User: What surface does this nanobody cover on its target, the flagellar secretion chaperone FliS from an unclassified Spirochaetota bacterium?
Target sequence: MDKENILHYRETQIKTASKGKLIVILYDGLLRFLDIALENIPKKKYDVVNNNIIKAQDIITELIMSLNMDAGDISQKLFSIYTFFNKMLIEGNMKKDPKPIIFVRKMAAELRDAWNQIANKGGTPDIEDMKKDGGIDVAG
Starting nanobody: QVQLVESGGGLVQPGGRLRLSCAASGFTFNKLFIQWYRQSPGTERELVAAIVVKFGLTDYGDSVKGRFTISRDNAKTTVYLEMNSLKPEDTATYYCSANLLDERYWGRGTQVTVSS

Computed backbone of the complex, before any changes:
Amino acid sequence: MDKENILHYRETQIKTASKGKLIVILYDGLLRFLDIALENIPKKKYDVVNNNIIKAQDIITELIMSLNMDAGDISQKLFSIYTFFNKMLIEGNMKKDPKPIIFVRKMAAELRDAWNQIANKGGTPDIEDMKKDGGIDVAG
Amino acid sequence: QVQLVESGGGLVQPGGRLRLSCAASGFTFNKLFIQWYRQSPGTERELVAAIVVKFGLTDYGDSVKGRFTISRDNAKTTVYLEMNSLKPEDTATYYCSANLLDERYWGRGTQVTVSS
């Protein structure tokens, strides 16, 4: 493998690692906005709750738009999970009920950790492994 | 034409500070994922800091956390790296990088040297 091919291979690895890092940063933002919303439900600061749930939903939209549709099955499973997150956040925000929001936070944290483990190697997490370890179950 | 232009590098004493700038032109700035990397001779490039411009979300490498701050100025389409409490091990060429969708762009780099 000559020098040109080695440099091209390293550039591909850097691009893949960069996307994984972006996804982890987005998850960290999501978790922060959910935490702010959860802290402010008992304080009855519902404008703060609403604003931060909207920010969380904006991040979920960005995660959906970042899906590689060429990845096939894994992209469809992630799309279903993200759609479920949005449904739960809408319900929690409408009712000012922390339980759906706490559930999304738990699942997002598990996904965040899975993405972080893979970000330094490049690639997409194996959803089947996360299901075995994290117990992710999307009810229809 | 898309372009990333770094500036602000130089020679500084240990404990000193520098501010690097990365001016991004020809991009839709709020869609960028901007990163600072550094590289010393004989080493691989190390991620130093990153910012998701749309949301202002940031992250840092462990070796610079608490000492470096990445920020943005949307009006100037510029990202900054404030480097405080500089150490000799921070000596490197610093590169600005931008991701737009699946495309990656690099600046030419700016030298930072921390020496007495």

Expert: It covers a helical face where the target's L22, I25, L26 and I59 form a hydrophobic patch, bordered by polar and charged residues including K15, S18, K21 and E62. All structures and binding outcomes here are computed rather than measured. Numbering runs sequentially along each chain, with no antibody scheme, and every change is to the binder.

User: What does F55->L + D59->M + D102->P do? F55 in CDR2 rests on the target's L26, D58, I59 and E62. D59, also in CDR2, touches I25 and forms a salt bridge with K21, while D102 in CDR3 has a backbone hydrogen bond to K15.

Expert: Predicted affinity falls sharply, and the model cannot place the binder reliably. Losing an aromatic ring, losing a charge pair or stiffening CDR3 with proline could each contribute.

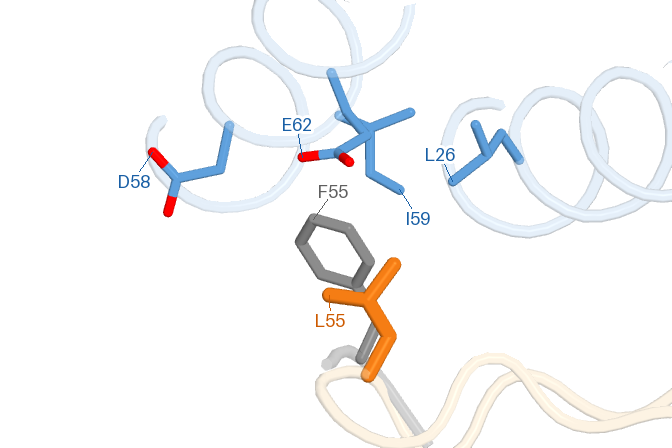
F55->L is overlaid on the starting pose near the target's L26, D58, I59 and E62, with the old side chain gray, the new one orange and target residues blue. The close-ups each come from a single predicted structure, whose polar contacts are dashed; a bond that most other predictions lack is treated as absent in the text.

User: How about F33->V alone? This CDR1 phenylalanine lies against the target's K21, L22 and I25.

Expert: It comes out far behind the start in the prediction, with no dependable binding position. Valine is hydrophobic too, but probably too short to fill the ring's space.

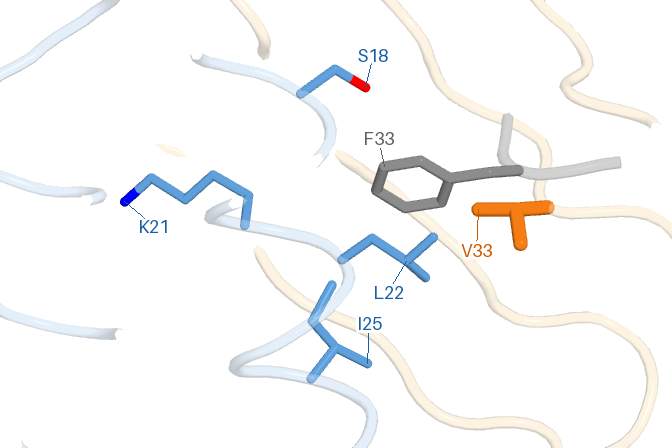
F33->V is shown with the target's S18, K21, L22 and I25.

User: And F33->I, putting a slightly longer side chain in place of that ring over the target's K21, L22 and I25?

Expert: This also underperforms heavily in silico, and its placement is uncertain. Hydrophobicity alone seems insufficient here, which suggests that the ring's breadth and flatness matter.

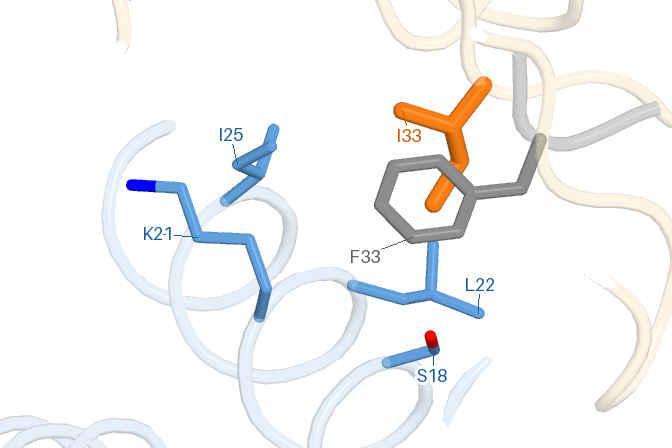
F33->I appears beside the target's S18, K21, L22 and I25.

User: V52 in CDR2 sits on the target's L22 and I25. What happens with V52->E?

Expert: The modelled interaction gets weaker, and no clear docking arrangement emerges. A likely cost is burying a carboxylate against hydrocarbon side chains that cannot replace the water it gives up.

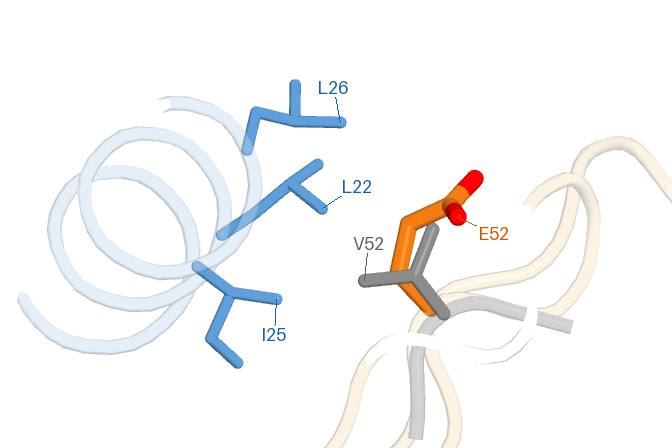
V52->E is drawn with the target's L22, I25 and L26.

User: N99 in CDR3 hydrogen-bonds to the target's S18. How does N99->L fare?

Expert: It comes out ahead in the prediction and becomes the running best. Leucine gives up the hydrogen bond and settles against the target's K19. Lysine has a long hydrocarbon stem beneath its charge, and covering that stem may be worth more than the lost bond.

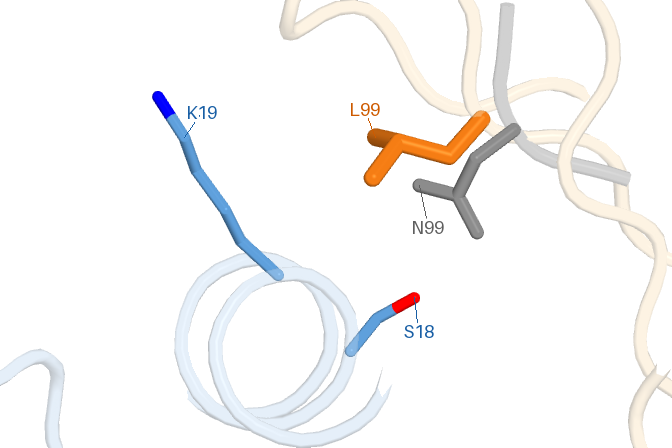
N99->L is shown near the target's S18 and K19.

User: With L99 in place, what about L101->Q? That CDR3 leucine has no consistent contact with the target.

Expert: Predicted affinity is essentially unchanged, so the running best keeps L101. Glutamine finds no lasting partner either, consistent with a position outside the interface.

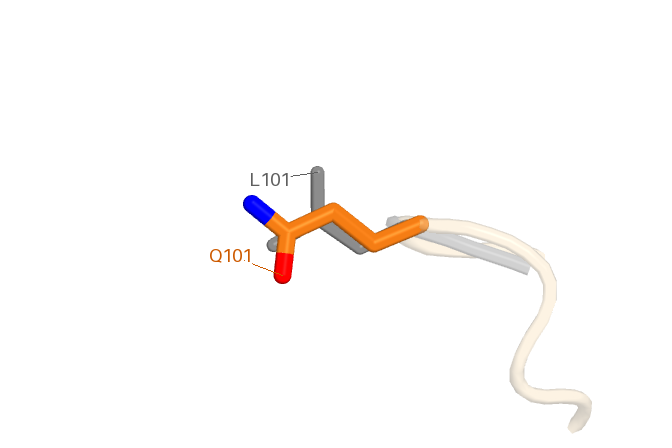
L101->Q is shown with no target residue close enough to draw.

User: Take F33->G + L57->F + E103->R. F33 covers the target's K21, L22 and I25, L57 in CDR2 lies along I25, L26 and G29, and E103 in CDR3 has no regular partner.

Expert: The modelled interaction gets much weaker than in the running best, leaving no trustworthy pose. Removing the F33 side chain is a plausible cause, given the single changes there, but the other substitutions cannot be judged separately.

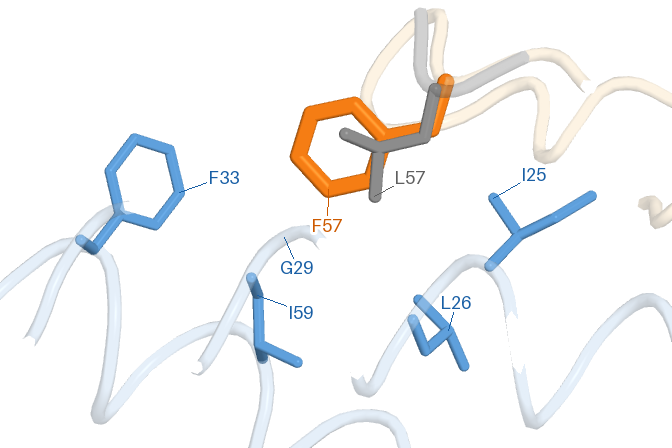
L57->F is drawn among the target's I25, L26, G29, F33 and I59.

User: What about V52->I + K54->R + D59->S, all in CDR2? V52 touches the target's L22 and I25, K54 forms a salt bridge with E62, and D59 pairs with K21 while touching I25.

Expert: There is a large fall in predicted affinity, and the binder's position is unresolved. Serine cannot keep the charge pair with the target's K21, and even the conservative swaps add bulk that may fit poorly. Their separate effects are unknown.

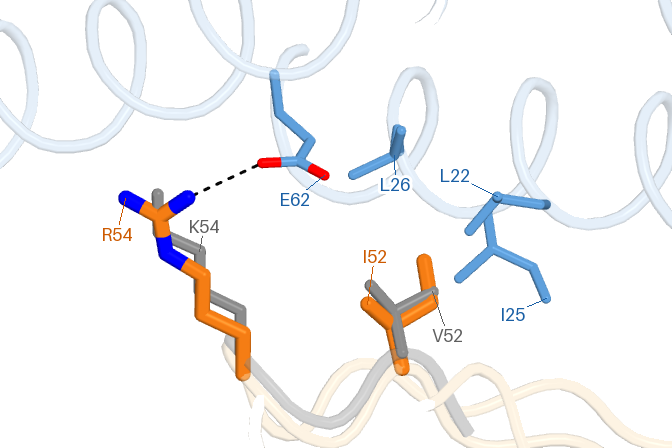
V52->I and K54->R are shown with the target's L22, I25, L26 and E62.

User: How does F33->P + T58->D + D102->S compare? F33 rests on the target's K21, L22 and I25, T58 in CDR2 only grazes I25, and D102 has a salt bridge to K19 in the running best.

Expert: This design falls far behind in the prediction and has no convincing placement. Proline removes the aromatic surface and may distort the backbone, while serine removes a charge. Either could contribute, as could the new aspartate.

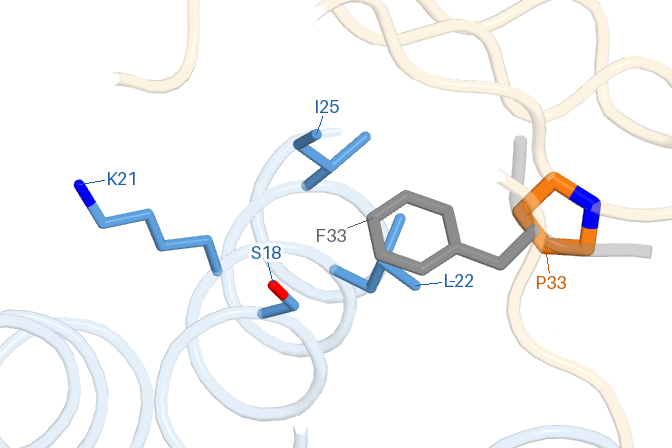
F33->P appears with the target's S18, K21, L22 and I25.

User: Consider T28->I + I34->M in CDR1, together with L100->Y in CDR3. None of the old residues stays in contact with the target.

Expert: The combination outperforms the running best in silico, and all three changes are carried forward. The new residues make no persistent target contacts either, so the contacts do not explain the gain. An effect on loop shape is possible, but no single change can take the credit.

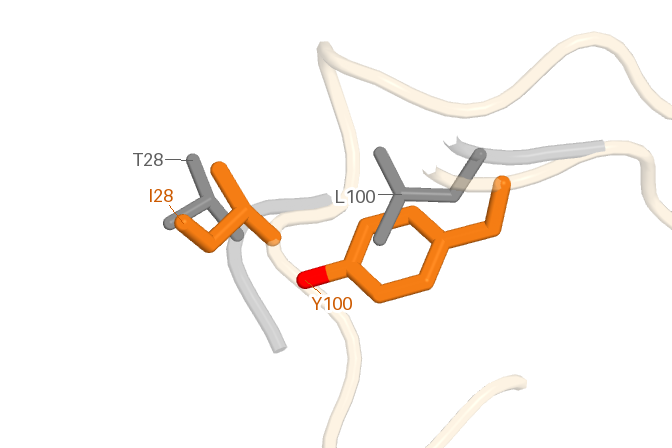
T28->I and L100->Y are shown with no target residue near enough to draw.

User: What follows from F33->L + V52->Y + L99->F? F33 now spans the target's S18, K21, L22 and I25, V52 meets L22 and I25, and L99 just brushes K15 and K19.

Expert: Predicted affinity drops steeply against the running best. The pose shifts, and L33 reaches only the target's L22. Y52 touches L22, L26 and E62, hydrogen-bonding to the last, while F99 lies against S18, K19 and L22. Elsewhere, the binder loses its hydrogen bonds from Q35 to S18 and from the D102 backbone to K15, along with W106's contact with I14. The rearranged bulk seems to make new contacts at the expense of the overall fit.

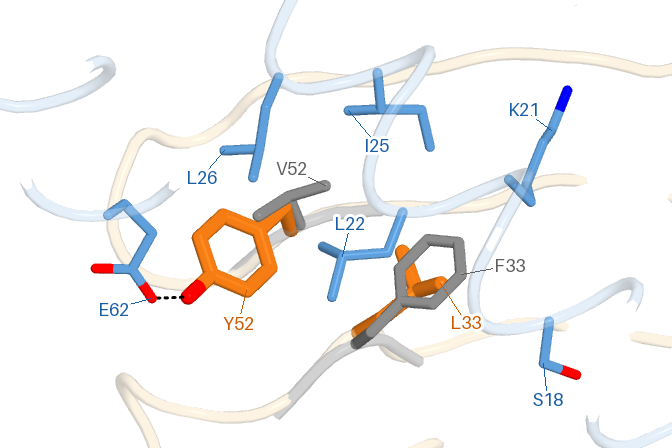
V52->Y and F33->L are drawn with the target's S18, K21, L22, I25, L26 and E62.

User: And D59->W by itself? The aspartate bridges to the target's K21 and touches I25.

Expert: It underperforms the running best in silico. Tryptophan lies against both K21 and I25 on the target, but the salt bridge is gone. This lysine appears better served by an opposite charge at position 59 than by more nonpolar surface.

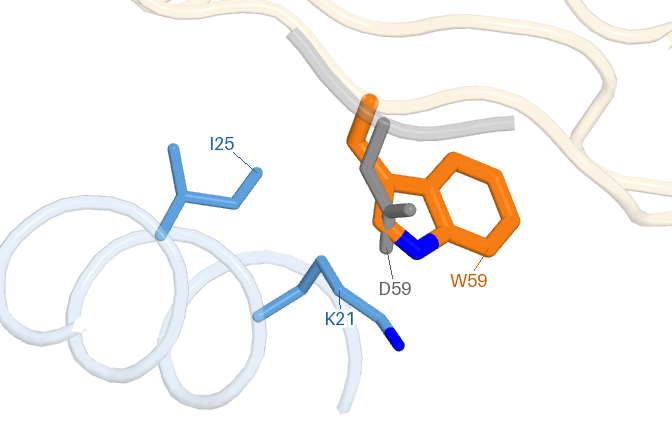
D59->W is shown beside the target's K21 and I25.

User: R104 in CDR3 leans on the target's I14 and hydrogen-bonds to S18. What does R104->L do?

Expert: The modelled interaction gets much stronger, making this the running best. Leucine nestles against the target's I14 and K15. It probably suits the isoleucine and the lysine's stem, and it also removes a positive charge from beside a lysine-rich stretch of the target.

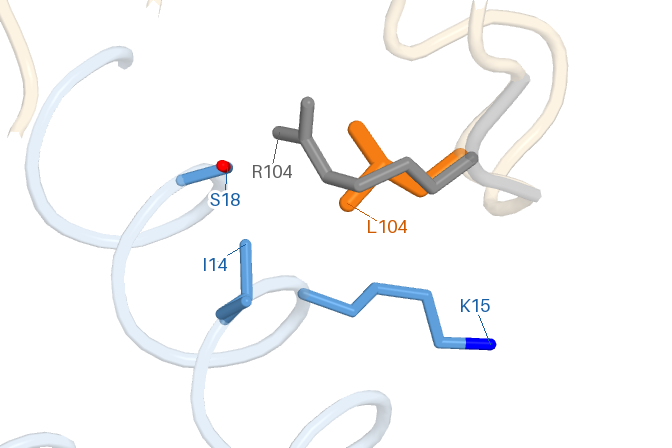
R104->L is drawn with the target's I14, K15 and S18.

User: With L104 kept, how does F55->Y + L57->F + D102->S do? F55 contacts the target's L26, D58, I59 and E62, and L57 covers I25, L26 and G29. D102 has both the backbone hydrogen bond to K15 and the salt bridge to K19.

Expert: It comes out behind the running best in the prediction. Y55 keeps the target's L26, I59 and E62 and hydrogen-bonds to D58, which also gains a salt bridge from the binder's K54. F57 retains I25 and G29, leaves L26, and reaches the target's own F33 and I59. S102 only skims K15 and K19. The lost D102 interactions may outweigh the additions, though the larger CDR2 side chains could carry a cost too.

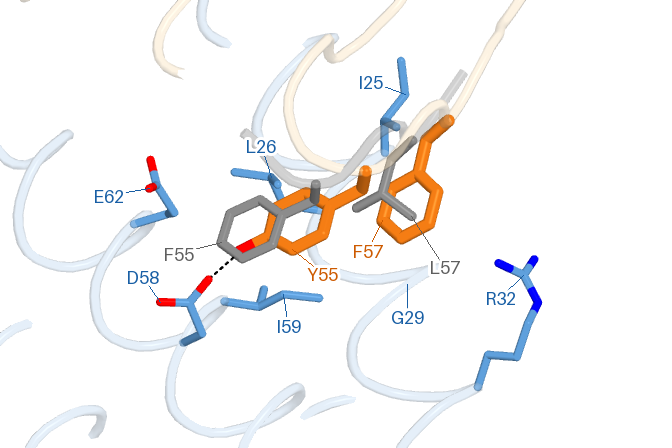
F55->Y and L57->F appear with the target's I25, L26, G29, R32, D58, I59 and E62.

User: What about F33->I + Q35->E + T58->W? F33 lies across the target's S18, K21, L22 and I25, Q35 in CDR1 hydrogen-bonds to S18, and T58 scarcely meets I25.

Expert: In silico, this underperforms the running best by a wide margin. I33 touches only the target's L22, E35 keeps the bond to S18, and W58 merely grazes I25 and R32. The binder's D59 gains packing against K21, but L99 loses its contact with K19 and E103 loses a salt bridge it had formed with K15. Reduced coverage at position 33 is a likely contributor, in line with F33->I alone.

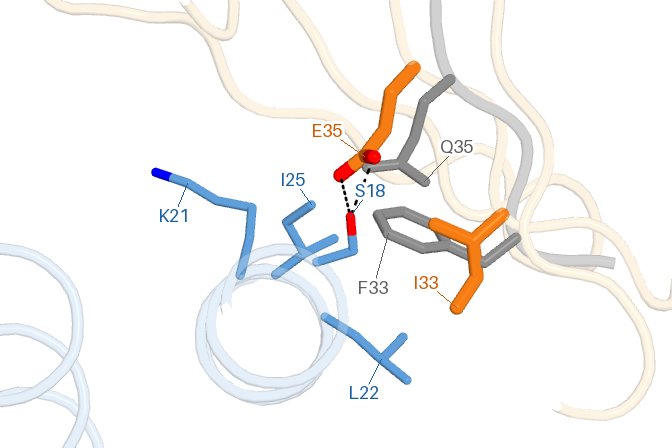
F33->I and Q35->E are shown with the target's S18, K21, L22 and I25.

User: And Q35->H + F55->K + D102->Y? Q35 bonds to the target's S18, F55 sits on L26, D58, I59 and E62, and D102 engages K15 and K19.

Expert: Predicted affinity falls far below that of the running best, and the model settles on no reliable pose. Lysine might suit the target's nearby acids, but it replaces a ring over L26 and I59. Tyrosine also gives up the charge pair with K19, and histidine may alter the bond to S18, so the cause cannot be narrowed down.

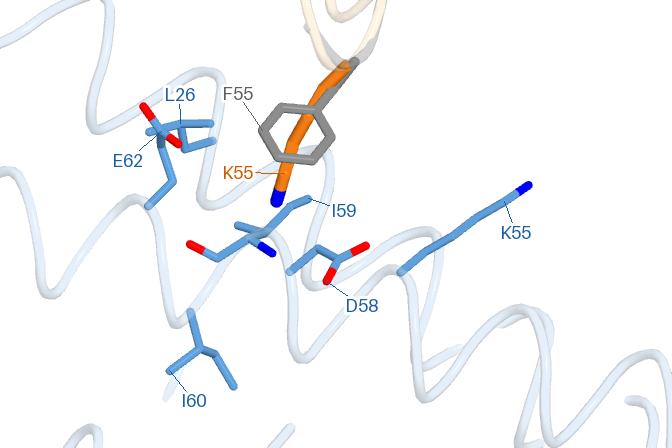
F55->K is overlaid on the earlier design's pose beside the target's L26, K55, D58, I59, I60 and E62.

User: Which design is best overall, and what does this target want from a binder?

Expert: The best carries T28->I + I34->M + N99->L + L100->Y + R104->L. It comes out far ahead of the start in the prediction, with a confidently modelled interface.
Final sequence: QVQLVESGGGLVQPGGRLRLSCAASGFIFNKLFMQWYRQSPGTERELVAAIVVKFGLTDYGDSVKGRFTISRDNAKTTVYLEMNSLKPEDTATYYCSALYLDELYWGRGTQVTVSS

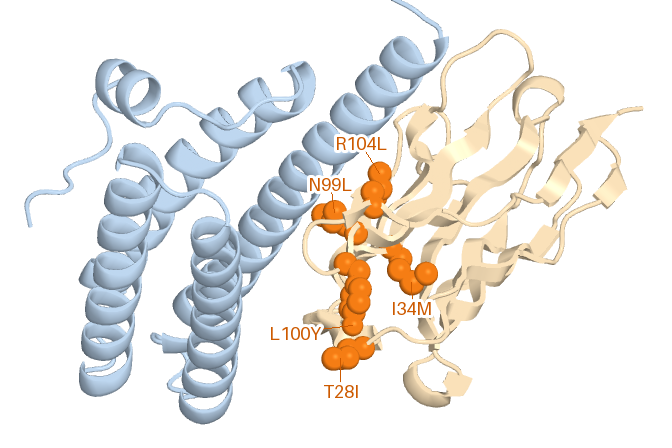
The whole final complex is shown with the target pale blue, the binder pale orange and side chains that differ from the start as orange spheres.

The predictions favor a closely fitted hydrophobic center. The binder's F33 covers the target's K21, L22 and I25, with small, nonpolar V52 beside it, while F55 and L57 extend the cover over L26, G29 and I59. The evidence is firmest for the ring at 33, since 55 and 57 change only in combinations. In CDR3, leucine is favored over the original polar residues at 99 and especially 104, against the target's K19, I14 and K15.

Around that center, the best model pairs opposite charges from binder to target: D59 with K21, D102 with K19, E103 with K15, K54 with E62 and framework E44 with R10. The binder's Q35 and Y37 hydrogen-bond to the target's S18, and its Y37 and W106 rest on I14.

The predictions argue against smaller side chains at binder position 33, a negative charge at 52 and trading the acid at 59 for bulk. More tentatively, they discourage enlarging V52, losing the ring at 55 or removing the charge at 102.